How does a binder hold on to a surface where greasy side chains and charges sit side by side? That is the problem posed by this bacterial thioredoxin family protein, whose site combines a helix, a strand edge and exposed arginines. Our binder is a nanobody, numbered sequentially along its chain. The structures are predictions, and every verdict on binding is computed from their interfaces rather than measured.

Here is the target: MPHIDDKGRRIMSVIRLLHTEGCHAYHEAFDEIEKALKEKGLPVRFEAVLITSEKEASEHKFFGSPAVQVNGQDVDPKAKMVTKYGASSCRPYFWKGKSYDYPPKEMILESLK

And the starting nanobody: QVQLVESGGGLVQAGGSLTLSCVASGRTESILTMGWFRQAPGKEREFVAAIRWIGGNTNYADSVKGRFTISRDDAKNTVYLQMNSLKPEETAVYYCAADNYYGDPMEPDTVDYWGQGTQVTVSS

Each trial mutates the parent, meaning the best design so far.

We begin in CDR1 with L32→A, at a leucine resting against the target's F30 and F46. The mutation is predicted to weaken binding. No reliable pose emerges, probably because alanine cannot reach those aromatic rings.

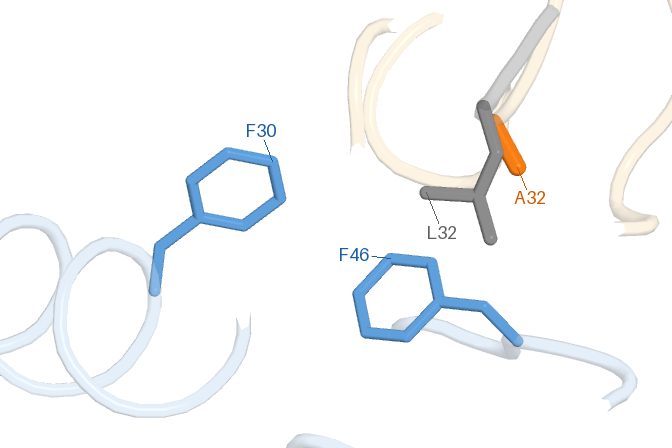
L32→A beside the target's F30 and F46, with the old side chain gray, the new one orange and target residues blue. Only one of the repeated predictions is pictured each time, with dashes for its possible hydrogen bonds; a bond that most other predictions lack is treated as absent in the text.

In CDR3, T110→D replaces a threonine lying against the target's K7 and R9. The predicted outlook is negative, and the pose is uncertain. A complementary charge apparently cannot replace threonine's fit.

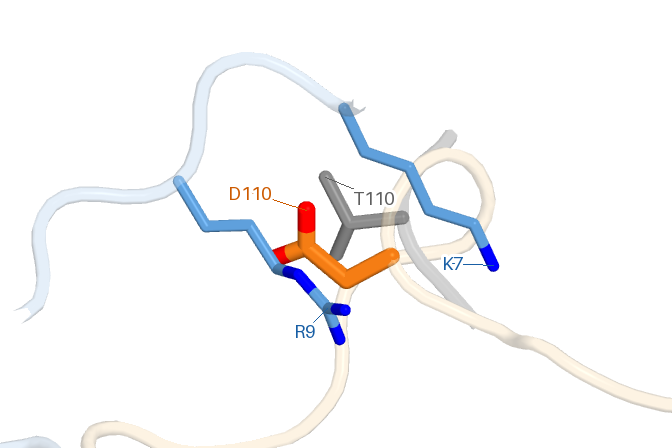
T110→D with the target's K7 and R9.

Now take E29→M with Y101→E. The glutamate touches the target's A48, and the tyrosine lies across its R9, I11 and P43. The pair appears detrimental to modelled binding, leaving no dependable pose. Losing the broad ring could explain this, but we cannot separate the mutations.

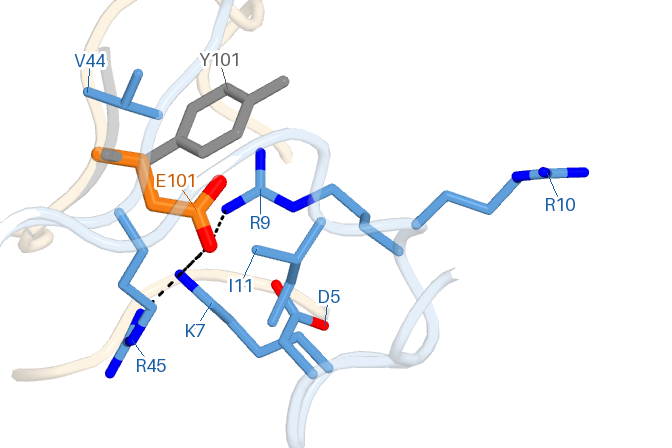
Y101→E amid target residues including R9, I11 and V44.

Next come T33→A, at a residue with no lasting target contact, and N100→F, at one whose backbone hydrogen-bonds to that of the target's F46. With both, affinity is expected to rise. The backbone bond survives, and the new ring leans on the target's R45, while A33 makes no steady contact. Either mutation could be responsible, and both enter the parent.

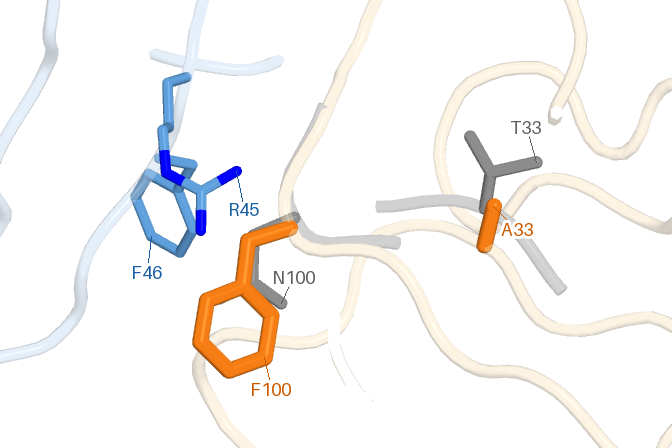
N100→F and T33→A with the target's R45 and F46.

R27→N changes a CDR1 arginine that has no steady partner on the target. Against the parent, this variant wins on predicted affinity, so we keep it. N27 only grazes the target's A48, but the binder's E29 gains a hydrogen bond to the target's H19, while F100 loses its packing on R45. Perhaps the loop settles differently.

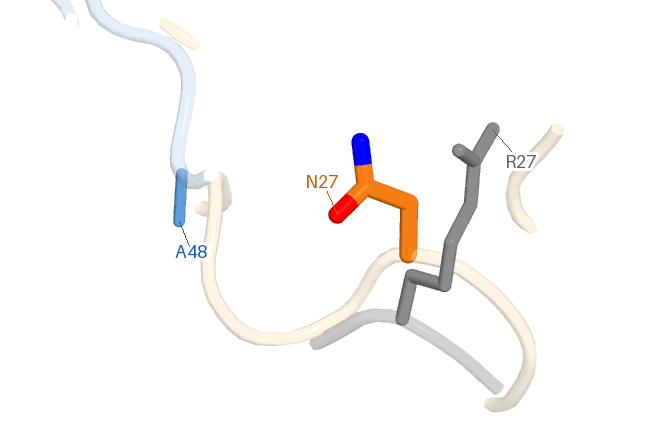
R27→N near the target's A48.

We then combine L32→Y with T110→D. The leucine sits on the target's F30 and F46; the threonine touches K7 and R9, its backbone now hydrogen-bonded to R9. The prediction is strongly unfavorable, with no trustworthy pose. Aspartate already hurt in an earlier parent, so tyrosine's share is unclear.

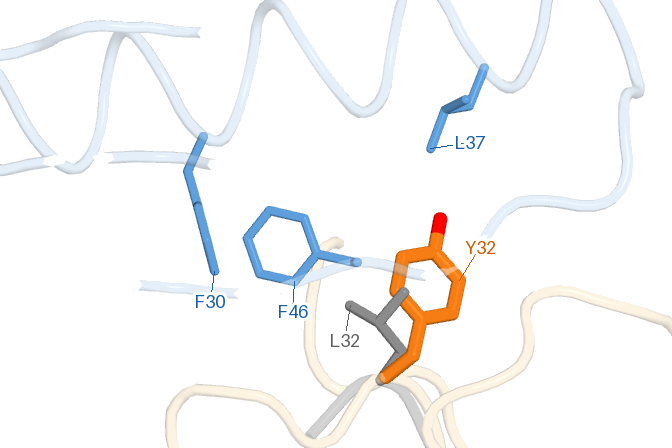
L32→Y with the target's F30, L37 and F46.

D112→V replaces the CDR3 aspartate that forms salt bridges with the target's R9 and R45. This greatly weakens predicted binding. The model finds no convincing pose, presumably because valine leaves those arginines without their shared counter-charge.

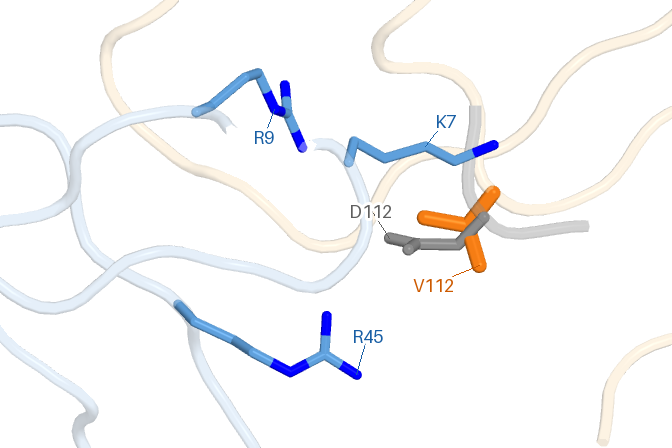
D112→V with the target's K7, R9 and R45.

P108→V alters a CDR3 proline with no regular target contact. Here the computed outlook is about neutral. Valine also stays clear of the target, which may explain the indifference, and the parent keeps proline.

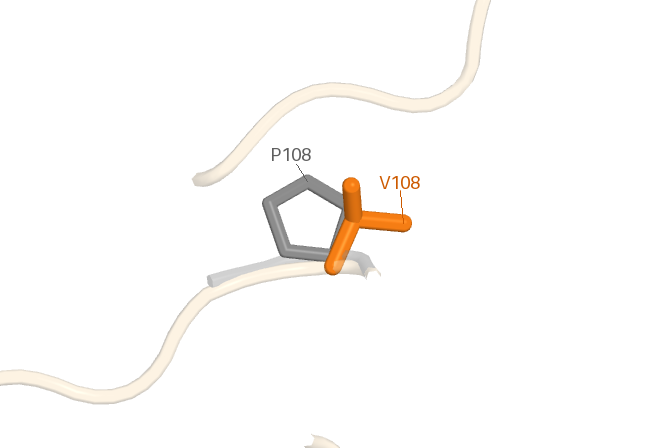
P108→V, with no target residue close enough to draw.

Back in CDR1, we pair S30→F with L32→W. The serine touches the target's E47 and hydrogen-bonds to its A48 backbone, while the leucine meets its F30 and F46. Together the mutations appear highly detrimental to predicted binding. No pose is secure; the large rings may crowd this stretch, though this trial cannot apportion blame.

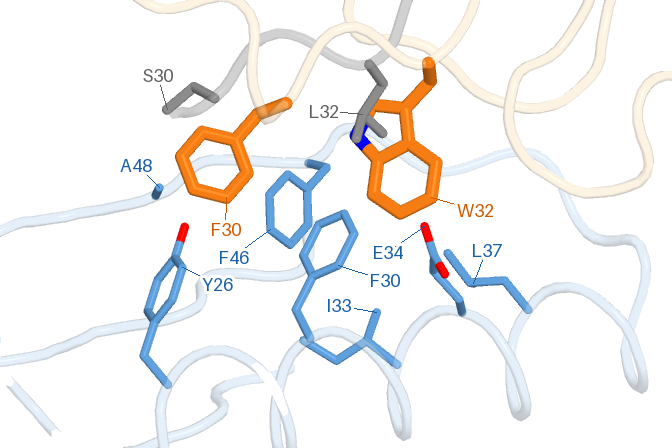
L32→W and S30→F amid target residues including F30, F46 and A48.

In CDR2, G55→N replaces a glycine whose backbone hydrogen-bonds to the target's E34. Should the binder carry it, affinity is expected to fall. Asparagine merely brushes the target's E34 and K38, and the bond is gone. Glycine may permit a backbone geometry that suits this helix.

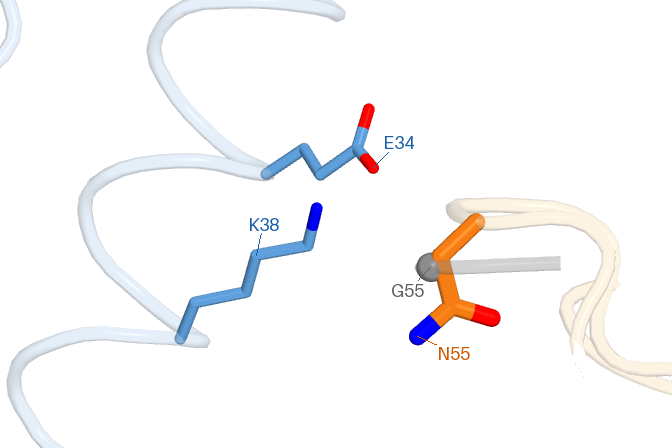
G55→N beside the target's E34 and K38.

Consider S30→E with D99→E. The serine contacts the target's E47 and A48 backbone, and the aspartate pairs with its R9. This variant loses heavily to the parent on predicted affinity, and its pose is unresolved. The binder's E30 might repel E47, or the longer E99 might misplace its charge.

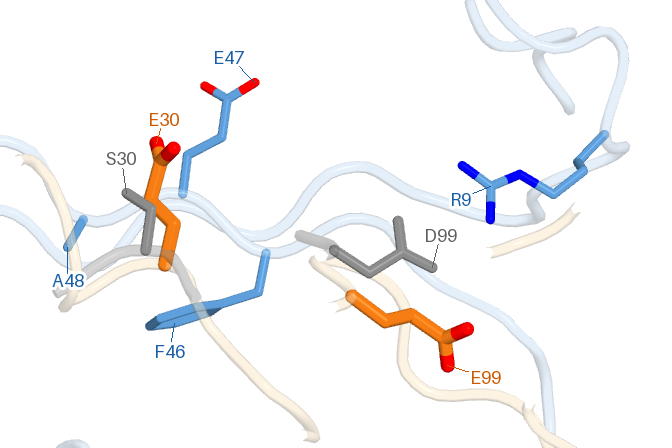
S30→E and D99→E with the target's R9, F46, E47 and A48.

Now we take S30→F alone, at that same serine beside the target's E47 and A48. The computed effect is strongly unfavorable, again without a reliable pose. So phenylalanine does damage even without the tryptophan. It cannot make serine's side-chain hydrogen bond and, like glutamate, may be too large.

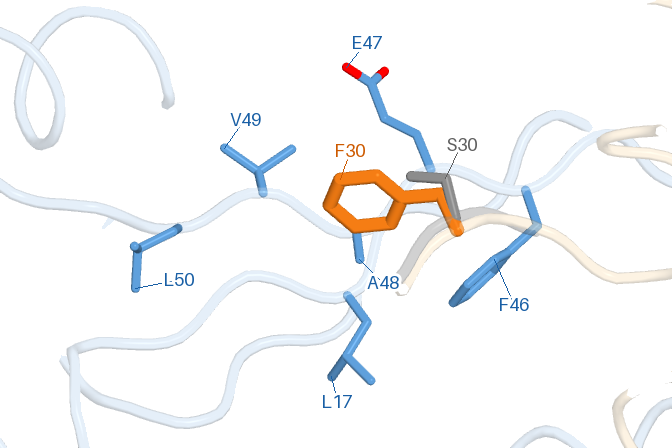
S30→F laid onto the earlier design's pose, amid target residues including F46, E47 and A48.

R52→S shortens a CDR2 arginine with no persistent target contact. The mutation is predicted to improve binding, and it joins the parent. Serine makes no steady contact either, but the binder's nearby I54 now packs against the target's L37. Removing bulk or charge may let the loop sit closer.

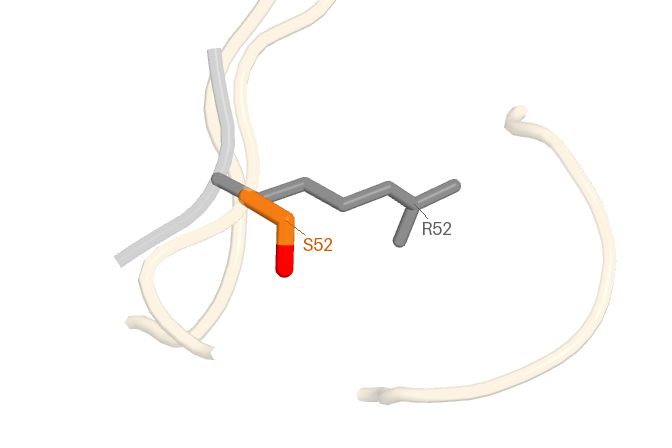
R52→S, with no target residue near enough to draw.

Next, Y101→Q accompanies T110→Q. The tyrosine covers the target's R9, I11 and P43 and hydrogen-bonds to its R10 backbone; the threonine touches K7 and R9. The predicted outlook is sharply negative. Q101 rests on the target's M12 instead, and Q110 skims R10, M12 and R45. The binder also loses the hydrogen bonds from E29 and G55 and the salt bridge from D99. Such scattered losses suggest that the pair shifts the whole interface.

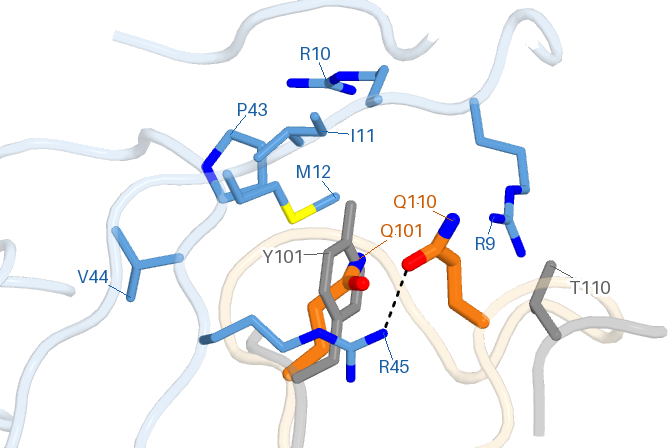
Y101→Q and T110→Q amid target residues including R9, I11, M12 and R45.

Y102→S changes a tyrosine that packs against the target's L37 and pairs backbone to backbone with its V44. This appears very detrimental to modelled binding. Serine keeps the pairing and adds a hydrogen bond to the V44 backbone, but loses L37. The nonpolar contact seems worth more than the added bond.

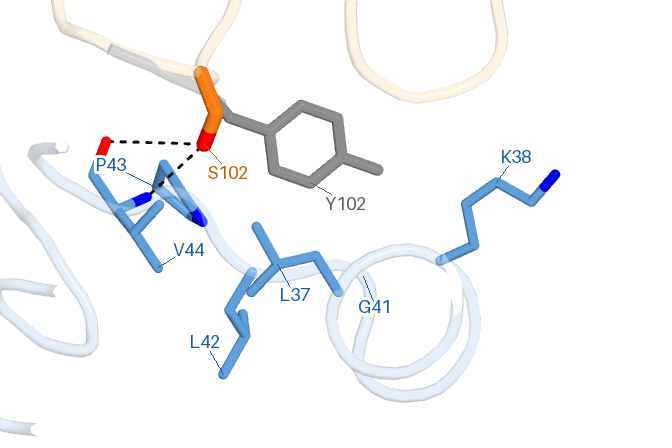
Y102→S amid target residues including L37 and V44.

G103→D puts a charge on a CDR3 residue that just grazes the target's P43. With it, affinity is expected to fall steeply. Aspartate finds no steady partner, although the binder's F100 regains its packing on the target's R45. The contacts do not explain so large a loss; the loop may need glycine's flexibility.

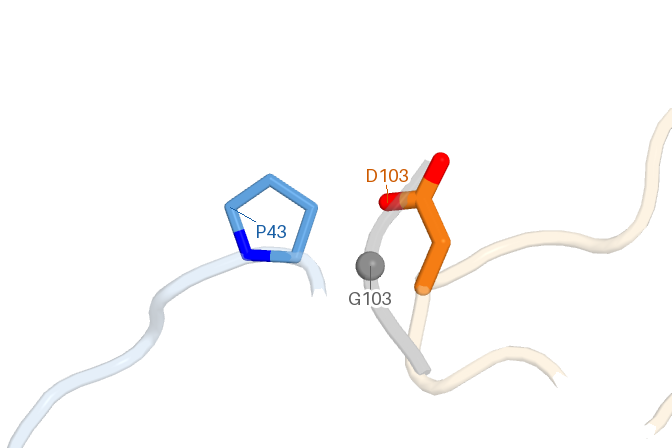
G103→D near the target's P43.

The best design therefore carries R27→N, T33→A, R52→S and N100→F. Its interface is confidently modelled, and it is predicted to bind far better than the start.

Here is its sequence: QVQLVESGGGLVQAGGSLTLSCVASGNTESILAMGWFRQAPGKEREFVAAISWIGGNTNYADSVKGRFTISRDDAKNTVYLQMNSLKPEETAVYYCAADFYYGDPMEPDTVDYWGQGTQVTVSS

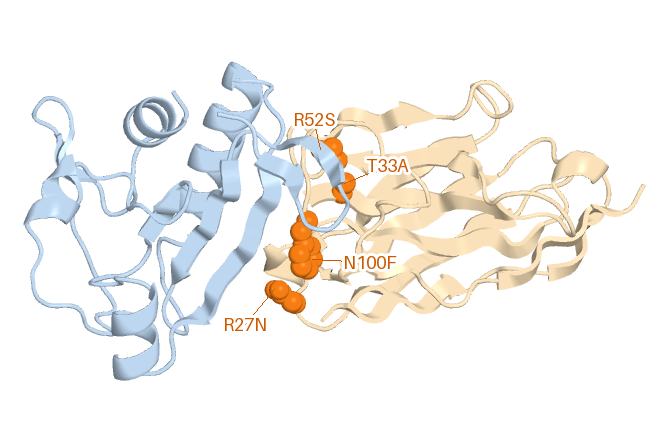
The final complex, with the target pale blue, the binder pale orange and side chains that differ from the start as orange spheres.

So what does this target want? The predictions favor a CDR3 whose backbone, at positions 100 and 102, pairs with the target's F46 and V44. They favor a large ring at binder position 102 against the target's L37, and probably another at 101 across R9, I11 and P43. The target's arginines call for the binder's D112, supported by D99, though neither 99 nor 101 was tested alone. Beside the target's K7 and R9, the binder's T110 is preferred to aspartate.

In the other loops, the predictions favor leucine at 32 against the target's F30 and F46, and a small hydrogen-bonding serine at 30 for its A48 backbone. The binder's I54 lies along the helix, and its E29 reaches the target's H19. Shorter, neutral residues are favored over the peripheral arginines at binder positions 27 and 52. Avoid bulk at 30, shrinking 32 or 102, removing the charge at 112, and replacing the glycines at 55 and 103.